# Shaping an antibody against profilin

The target is profilin, an actin-binding protein: MADGTCQDVAIVGYKDSPSIWAAVPGKTFANITPAEVGVLVGKDRSSFFVNGLTLGGQKCSVIRDSLLQDGEFCMDLPPTFNVTVTKTDKTLVLLMGKEGVHGDLINKKYYEMASHLRRSQY

The starting binder is an antibody Fv: VH: QVQLQQSGPEVVKPGASVKMSCKASGYTSTLYFDHWVRQKPGQGLDWIGYIFDLVDLEDYDEKFKGKATLTSDTSTSTAYMELSSLRSEDTAVYYCARQEFSLQKPSGMSYWGQGTLVTVSS VL: DIVMTQSPDSLAVSLGERVTMNCKSSQSLFLNIFGRNALAWYQQKPGQSPKLLIYWSDTLASGVPDRFSGSGSGTDFTLTISSVQAEDVAVYYCQQERYGITFGGGTKLEIK

Predicted complex (target, then binder):
């Protein structure tokens, strides 16, 4: 497939002491900080709609938060990159789409990857 | 033991394209990046790009965008690189290398193919 | 773009000598959440493919003799061979993976 769908992916542990379990070398998510993970999984579910948040130092605008309900979280990273965050029992799975890729297609790639993650015992 | 077997050498004329392959055997993980690296005669290692087919993710060094196209077939554990519009300065050995997607396992390009020599001559 | 500079370009030593070689990056390779540097070292013996020696600046890859070690942090890194053997004749490359992927220019090791 010549044009691809995603440009970045990471698997981040969020319990106790945040850590990166897997990341694409040399991309934004490899630079995620413990503080940034704390914002994603924190109890304050409203401030980031007003102030945004950062991932790897990059400013993001929050679109939808269902992380604590359905395990899903969606945001945009300028100029047009959609970022989805999906929560598992132990991890957050982050996917960033290429320019202009719709969030529905990114979610489809998540489900494909989640199947492989379960088989690899993540 | 994991082994990466690359396709045989190619001798082509300027302006031609070449597609080479890299087949992995003995690898049990489904979470990996396949990298490609160029080494011109007597010179160092020059990263071309990588592909992570599971999430349809690929990236290239700027100087190879439009020159190299990476694809893969996960069902046969085979990665491909096509080089287009070849010129004499593209004469080099082209290596494939595989890196685990997990930072909980040994990192870096842990597995290397034997290289494919591409010779571009008039 | 990130620049990876290795020094020296080449060196020749006697068997059993201690060897150090350096790799410098134009930007810090330290990954905060992981607490590790995104720096690897590779060995390429004459006529062979590269082989991973060290990852995360200081972690020895499986099957690599313990006479090899890596050190450094941030922008300055060192590969050390405590007692050079004949089979260590190779070119050694550092490689960063924090800002894309970039190899250094290499350091050629020869035996006198």
């Amino acid at each position: 497939m010549a044009d691809g769908t995603c440009q970045d992916v990471a698997i981040v542990g969020y319990k106790d002491s945040p850590s990166i379990w897997a990341a694409v070398p040399g991309k934004t998510f490899a630079n995620i900080t413990p503080a940034e993970v704390g914002v994603l999984v924190g109890k304050d579910r409203s401030s980031f709609f007003v102030n945004g948040l950062t991932l790897g130092g990059q400013k993001c605008s929050v679109i939808r938060d269902s992380l604590l309900q359905d395990g899903e979280f969606c945001m945009d990273l300028p100029p047009t990159f959609n970022v989805t965050v999906t929560k598992t029992d132990k991890t957050l799975v982050l996917l960033m789409g290429k320019e202009g890729v719709h969030g529905d297609l990114i979610n489809k790639k998540y489900y494909e990857m989640a199947s492989h993650l379960r088989r690899s015992q993540y | 033991q994991v082994q990466l077997q690359q396709s045989g050498p190619e001798v082509v004329k300027p302006g031609a394209s070449v597609k080479m392959s890299c087949k992995a055997s003995g690898y049990t993980s489904t979470l990996y990046f396949d990298h490609w690296v160029r080494q011109k005669p007597g010179q160092g290692l020059d990263w071309i790009g990588y592909i992570f087919d599971l999430v349809d993710l690929e990236d290239y060094d700027e100087k190879f965008k439009g020159k190299a196209t990476l694809t893969s077939d996960t069902s046969t554990s085979t990665a491909y690189m096509e080089l287009s519009s070849l010129r004499s300065e593209d004469t080099a050995v082209y290596y494939c290398a595989r890196q685990e997607f997990s930072l909980q396992k040994p990192s870096g390009m842990s597995y290397w193919g034997q290289g494919t020599l591409v010779t571009v001559s008039s | 773009d990130i620049v990876m500079t290795q020094s020296p370009d080449s060196l020749a030593v006697s068997l059993g000598e201690r060897v150090t070689m350096n790799c410098k990056s134009s930007q810090s390779l330290f990954l905060n959440i992981f607490g590790r540097n995104a720096l690897a070292w590779y060995q390429q013996k004459p006529g062979q493919s590269p082989k991973l020696l060290i990852y995360w600046s200081d972690t020895l890859a499986s099957g690599v003799p313990d006479r090899f070690s890596g050190s450094g942090s941030g922008t300055d890194f060192t590969l050390t061979i405590s007692s050079v053997q004949a089979e260590d004749v190779a070119v050694y490359y550092c490689q960063q993976e924090r800002y894309g992927i970039t190899f250094g220019g290499g350091t050629k090791l020869e035996i006198k």

The site spans profilin's N-terminal stretch (Ala2 to Ile11), a strand and loop leading into a short helix (Ile20 to Pro34), and the C-terminal region (Lys109 to Tyr122). Binder residues carry HC or LC for heavy or light chain, and unmarked residues are profilin's. Numbering is sequential along each chain.

All structures and binding effects here are computed estimates, untested by experiment. Each candidate is compared with the reference, the best design so far.

## 1. HC L54H, D56H and L103F

Is predicted binding impaired by these edits? Yes, it is impaired.

In the reference, HC Leu54 lies against Met113 and His116, HC Asp56 hydrogen-bonds to Thr5, and HC Leu103 touches Ile20 and Trp21. The candidate cannot be placed reliably, so contacts cannot show which edit hurts.

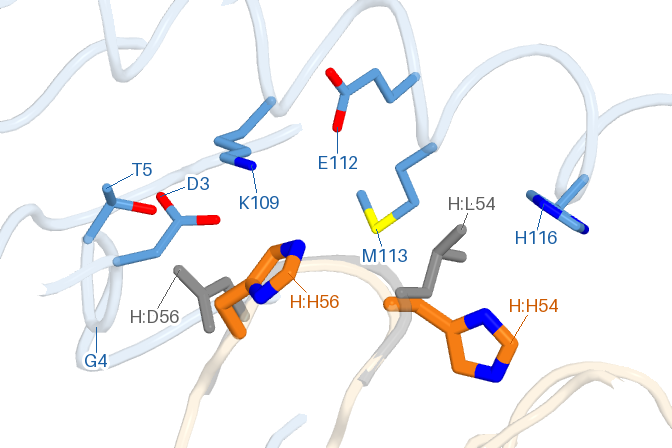
HC D56H and L54H near Thr5, Met113 and His116, with old side chains gray, new ones orange and profilin residues blue. These views use one predicted model apiece and draw its polar contacts as dashes; some don't hold up in repeat predictions, and the text doesn't count them.

## 2. HC T30R and LC I33N

Does this pair give better predicted affinity than the reference has? Yes, better affinity, and both edits carry forward.

LC Ile33 only rested against profilin, whereas LC Asn33 hydrogen-bonds to the backbone of Ala30, Asn31 and Ile32. An amide plausibly suits these exposed peptide groups. HC Arg30 also engages His116, which threonine only grazed, so either edit may contribute.

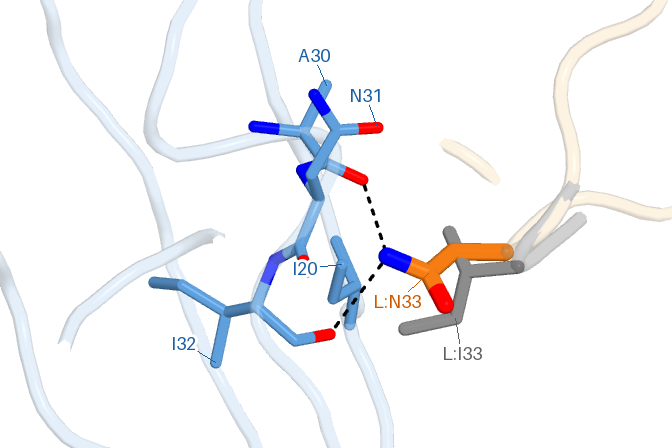
LC I33N beside Ala30, Asn31 and Ile32, with the old binder laid onto the new pose.

## 3. HC L54Y, D59N and F101L

Is this candidate expected to hold onto profilin as well as before? No, it holds on far less well.

No dependable pose emerges. Neutralizing HC Asp59 removes the charge that pairs with Lys27, and leucine may underfill the space HC Phe101 occupies among Val9, Ile11, Ala22, Ala23 and Met113. HC Leu54 is also replaced again.

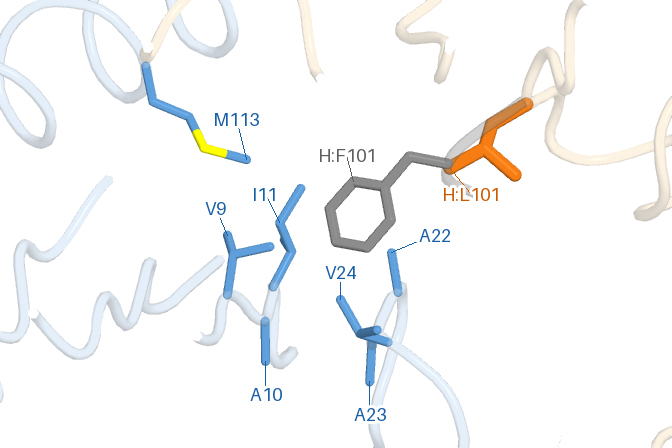
HC F101L among Val9, Ile11 and Met113, with the candidate laid onto the earlier design's pose.

## 4. HC D56G, L103P and S107F

Do these edits improve modelled binding? Yes, they are an improvement, and all are kept.

HC Gly56 retains backbone hydrogen bonds to Thr5 and Cys6, which need no side chain. HC Pro103, lacking an amide hydrogen, gives up the backbone bond to Trp21 but nestles among Ile11, Trp21 and Tyr122. HC Phe107 reaches Pro25, where serine had no steady partner. Added nonpolar contact may explain the gain.

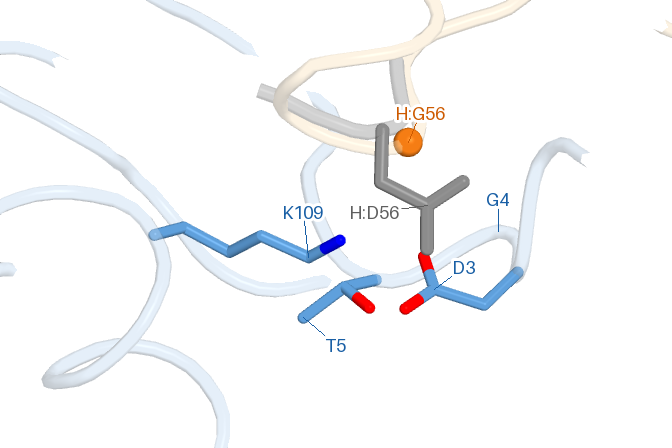
HC D56G beside Gly4, Thr5 and Lys109.

## 5. HC L54R and G56T

Does computed binding suffer from this pair? Yes, severely.

HC Leu54 lay against Glu112 and Met113, and HC Gly56 paired with profilin's backbone. Arginine might seem a good partner for Glu112, but it may suit the hydrophobic Met113 poorly. Without a trustworthy pose, that remains a guess.

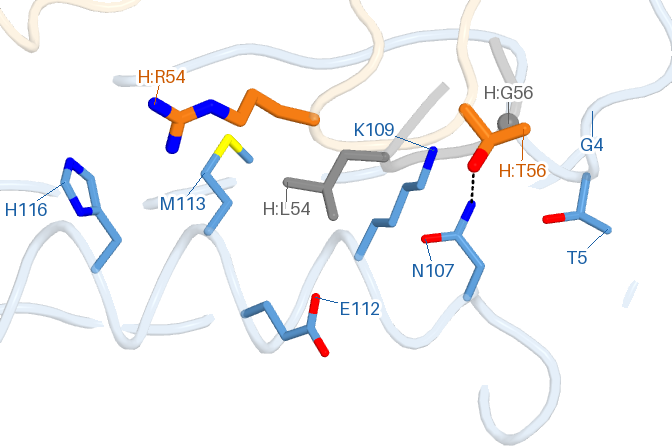
HC G56T and L54R near Thr5, Glu112 and Met113.

## 6. HC E58I and Q104H, LC I101F

Is predicted affinity better with these edits than in the reference? Yes, it is better, and this candidate becomes the reference.

Three previously loose positions find partners: HC Ile58 meets Ala2, HC His104 meets Trp21, and LC Phe101 meets Pro25. Aromatic rings often sit well against tryptophan and proline, though no single edit can take the credit.

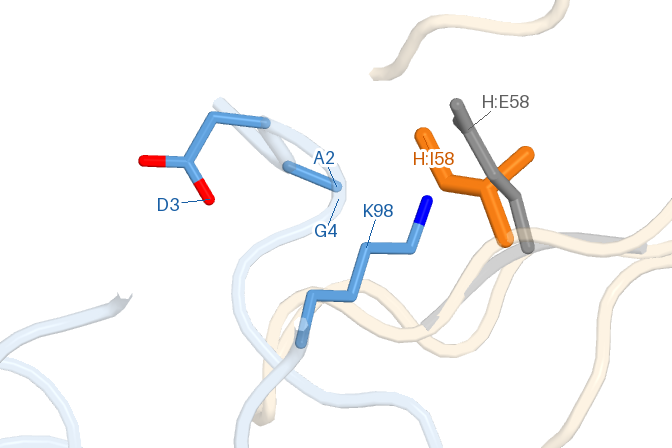
HC E58I near Ala2 and Lys98.

## 7. HC V55W and L57Q, LC R98S

Does this candidate still hold on as well in the model? No, its hold is far weaker.

HC Val55 touched Leu95, HC Leu57 touched Gln7, and LC Arg98 paired backbones with Gly26. Tryptophan may be too bulky for valine's place, but the candidate's pose is too uncertain to tell.

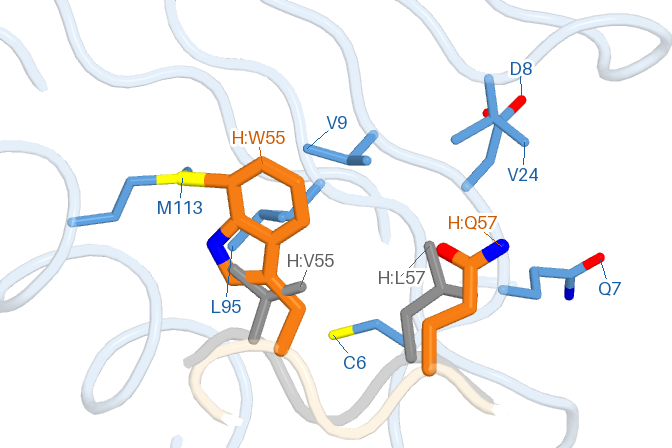
HC V55W and L57Q near Cys6, Gln7 and Leu95.

## 8. HC L57Q, F101Y and S102Q

Does this candidate represent an improvement in predicted binding? No, a large regression.

HC Tyr101 touches Trp21 and Ala22 but loses phenylalanine's contacts with Val9, Ile11, Ala23 and Met113, perhaps because a hydroxyl is costly to bury there. HC Gln57 loosens from Gln7, and HC Gln102, like the serine before it, scarcely reaches profilin.

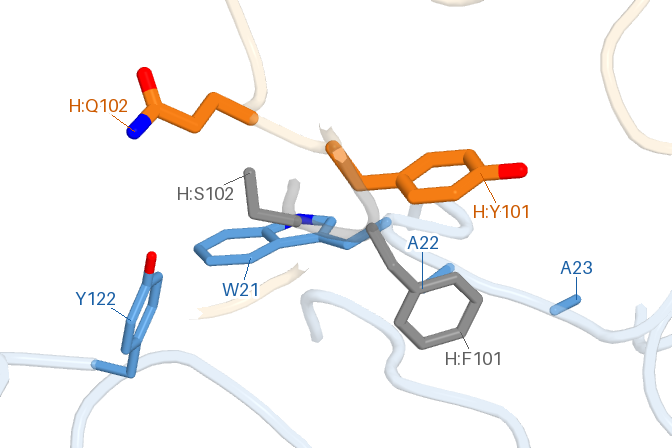
HC F101Y and S102Q near Trp21, Ala22 and Tyr122, with the old binder laid onto the new pose.

## 9. HC D53E, LC N33I and R98Y

Is binding expected to weaken with these edits? Yes, it weakens.

LC Ile33 cannot make asparagine's hydrogen bonds to Ala30 and Ile32. LC Tyr98 loses the backbone bond to Gly26, and HC Glu53 touches Ala2 without aspartate's hydrogen bond. These losses apparently outweigh a new salt bridge from HC Arg30 to Glu112.

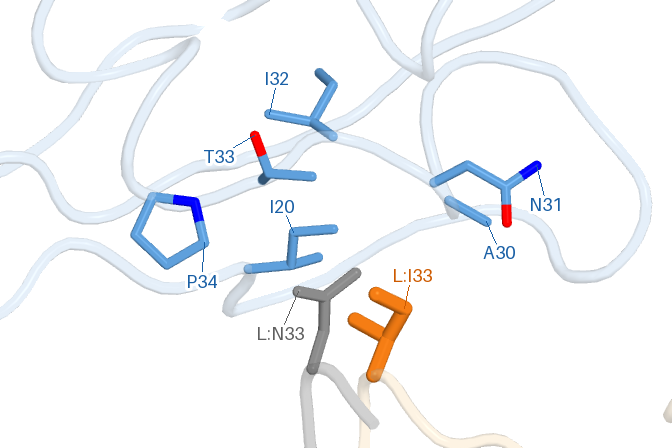
LC N33I beside Ile20, Ala30 and Ile32.

## 10. HC G56T and F101W

Does this pair give better computed affinity than the reference has? No, about equal affinity, so the reference stays.

HC Trp101 keeps phenylalanine's hydrophobic partners and hydrogen-bonds to the Ala23 backbone. HC Thr56 still pairs with Thr5 and Cys6 and adds a bond to Lys109. Threonine's tolerance here suggests that HC L54R was the main problem in candidate 5.

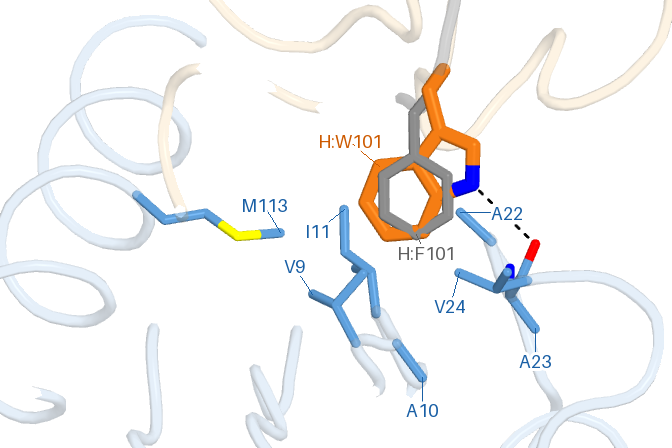
HC F101W among Val9, Ile11, Ala23 and Met113.

## 11. HC S29Y, G56V and L57I

Is this candidate predicted to hold on as well as before? No, less well.

HC Tyr29 replaces serine's hydrogen bond to His116 with simple contact. HC Val56 keeps the backbone bond to Thr5 but loses those to Gly4 and Cys6. Broader contact from HC Ile57, spanning Cys6 to Val9, does not seem to compensate.

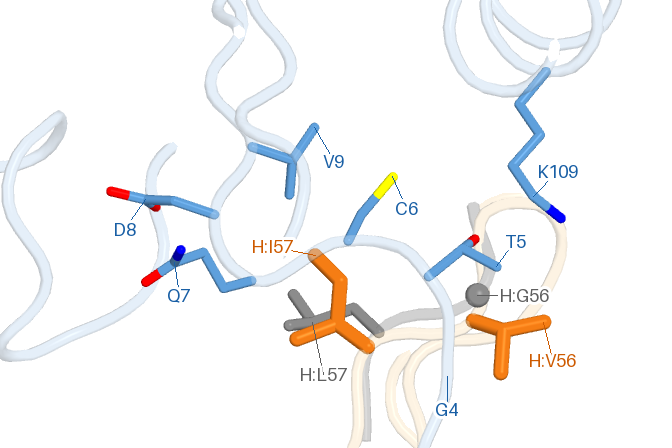
HC G56V and L57I along Gly4 to Val9.

## 12. HC R30Y and H104V, LC F34V

Do these edits amount to better modelled binding? No, a step backward.

HC His104 and LC Phe34 both lay against Trp21, and neither valine does: HC Val104 meets Tyr122, while LC Val34 only brushes Ile20. HC Tyr30 stays marginal at His116, so the lost rings are the likelier cause.

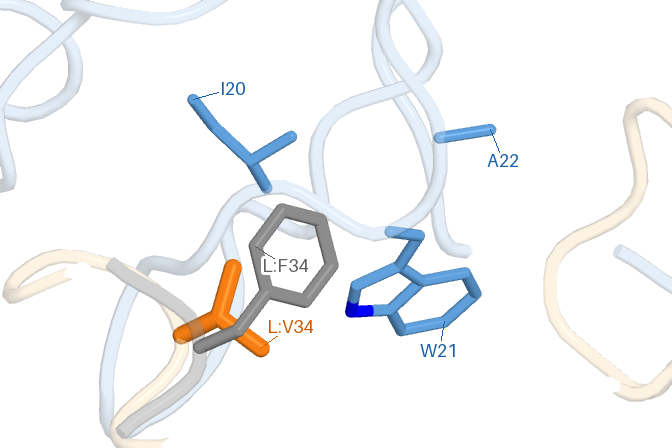
LC F34V beside Ile20 and Trp21.

## 13. HC R30N, F33N and G56N

Is predicted binding impaired by these asparagines? Yes, greatly.

HC Asn33 loses phenylalanine's contact with Val24, the pose shifts, and HC Leu31 leaves Met113 and His116. HC Asn56 pairs backbones only with Thr5. HC Asn30 gains hydrogen bonds to His116 and Ser120, apparently too little to offset the disruption.

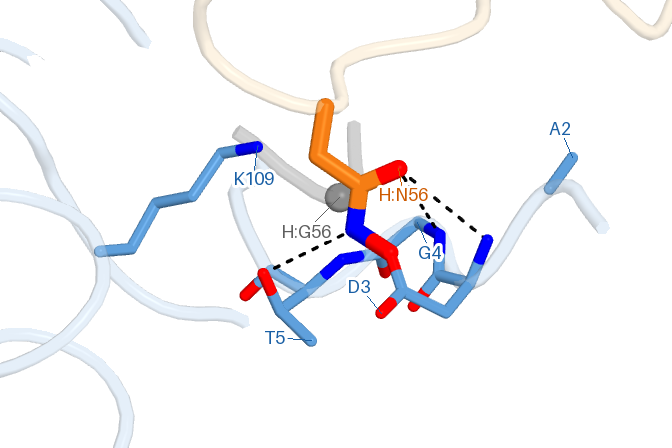
HC G56N near Gly4, Thr5 and Lys109.

## 14. HC F107W, LC L31G and E97M

Should we expect better affinity than the reference has? Yes, predicted affinity is better, and the edits carry forward.

HC Phe107 has no steady contact in the reference, whereas the larger tryptophan reaches Ala22 and Ala23. HC Arg30 also gains a salt bridge to Glu112. Neither LC position touches profilin much before or after, so contacts leave their role unexplained.

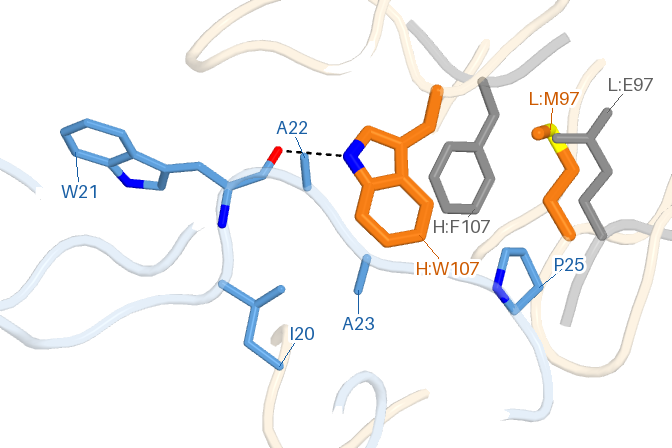
HC F107W and LC E97M near Ala22, Ala23 and Pro25.

## 15. HC R30P and S102G, LC N33L

Does the modelled hold on profilin stay as firm? No, it loosens.

LC Leu33 finds hydrophobic partners, including Val12, Pro18 and Ile20, but forfeits the hydrogen bonds to Ala30 and Ile32. HC Pro30 loses the Glu112 salt bridge, while HC position 102 remains peripheral.

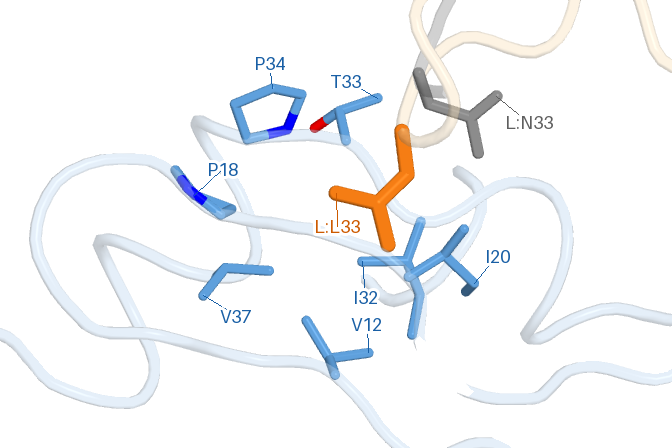
LC N33L among Val12, Pro18, Ile20 and Ile32.

## 16. HC R30D and S102G, LC F34Y

Does this candidate improve predicted binding? No, it is neither better nor worse, and the reference stays.

LC Tyr34 touches Ile20 as phenylalanine did. HC Asp30 loses the salt bridge and HC Gly102 recurs, without net cost. That points toward LC N33L as the liability in candidate 15, although its proline may also matter.

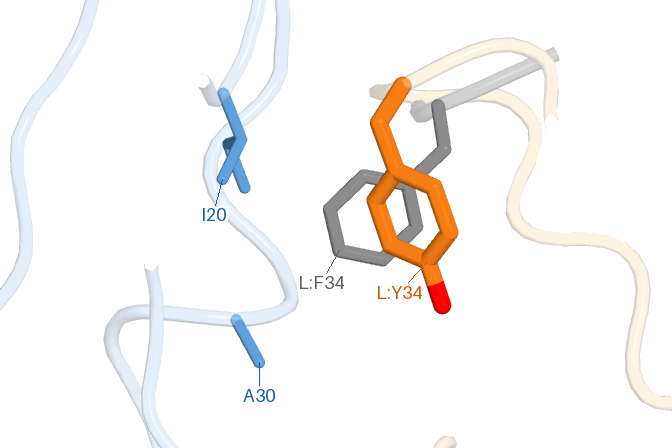
LC F34Y near Ile20 and Ala30.

## What profilin wants from a binder

Candidate 14 is the best design, predicted to bind far better than the start, with a confidently modelled interface. It carries HC T30R, D56G, E58I, L103P, Q104H and S107W, plus LC L31G, I33N, E97M and I101F.

Its sequence is: VH: QVQLQQSGPEVVKPGASVKMSCKASGYTSRLYFDHWVRQKPGQGLDWIGYIFDLVGLIDYDEKFKGKATLTSDTSTSTAYMELSSLRSEDTAVYYCARQEFSPHKPWGMSYWGQGTLVTVSS VL: DIVMTQSPDSLAVSLGERVTMNCKSSQSLFGNNFGRNALAWYQQKPGQSPKLLIYWSDTLASGVPDRFSGSGSGTDFTLTISSVQAEDVAVYYCQQMRYGFTFGGGTKLEIK

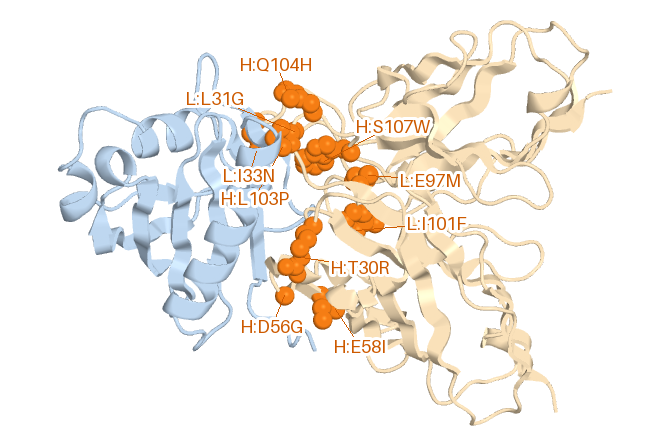
The final complex, with profilin pale blue, the binder pale orange and side chains that differ from the start as orange spheres.

Because edits come in groups, individual preferences are inferences. The predictions favor a hydrophobic center, with phenylalanine or tryptophan at HC 101 against Val9, Ile11 and Met113. Around it, HC Leu31, Leu54 and Val55 cover the C-terminal helix, and HC Phe33 covers Val24. Rings at HC 103, 104 and 107 and LC 34 and 101 suit the stretch from Ile20 to Pro25.

They also favor hydrogen bonds to profilin's backbone: from LC Asn33 to Ala30 and Ile32, from LC Arg98 to Gly26, and from glycine or threonine at HC 56 to the N-terminal stretch. HC Asp59 pairs with Lys27, while the salt bridge from HC Arg30 appears dispensable.

The predictions disfavor candidates with histidine, tyrosine or arginine at HC 54, tryptophan at HC 55, glutamine at HC 57, leucine or tyrosine at HC 101, or an aliphatic side chain at LC 33.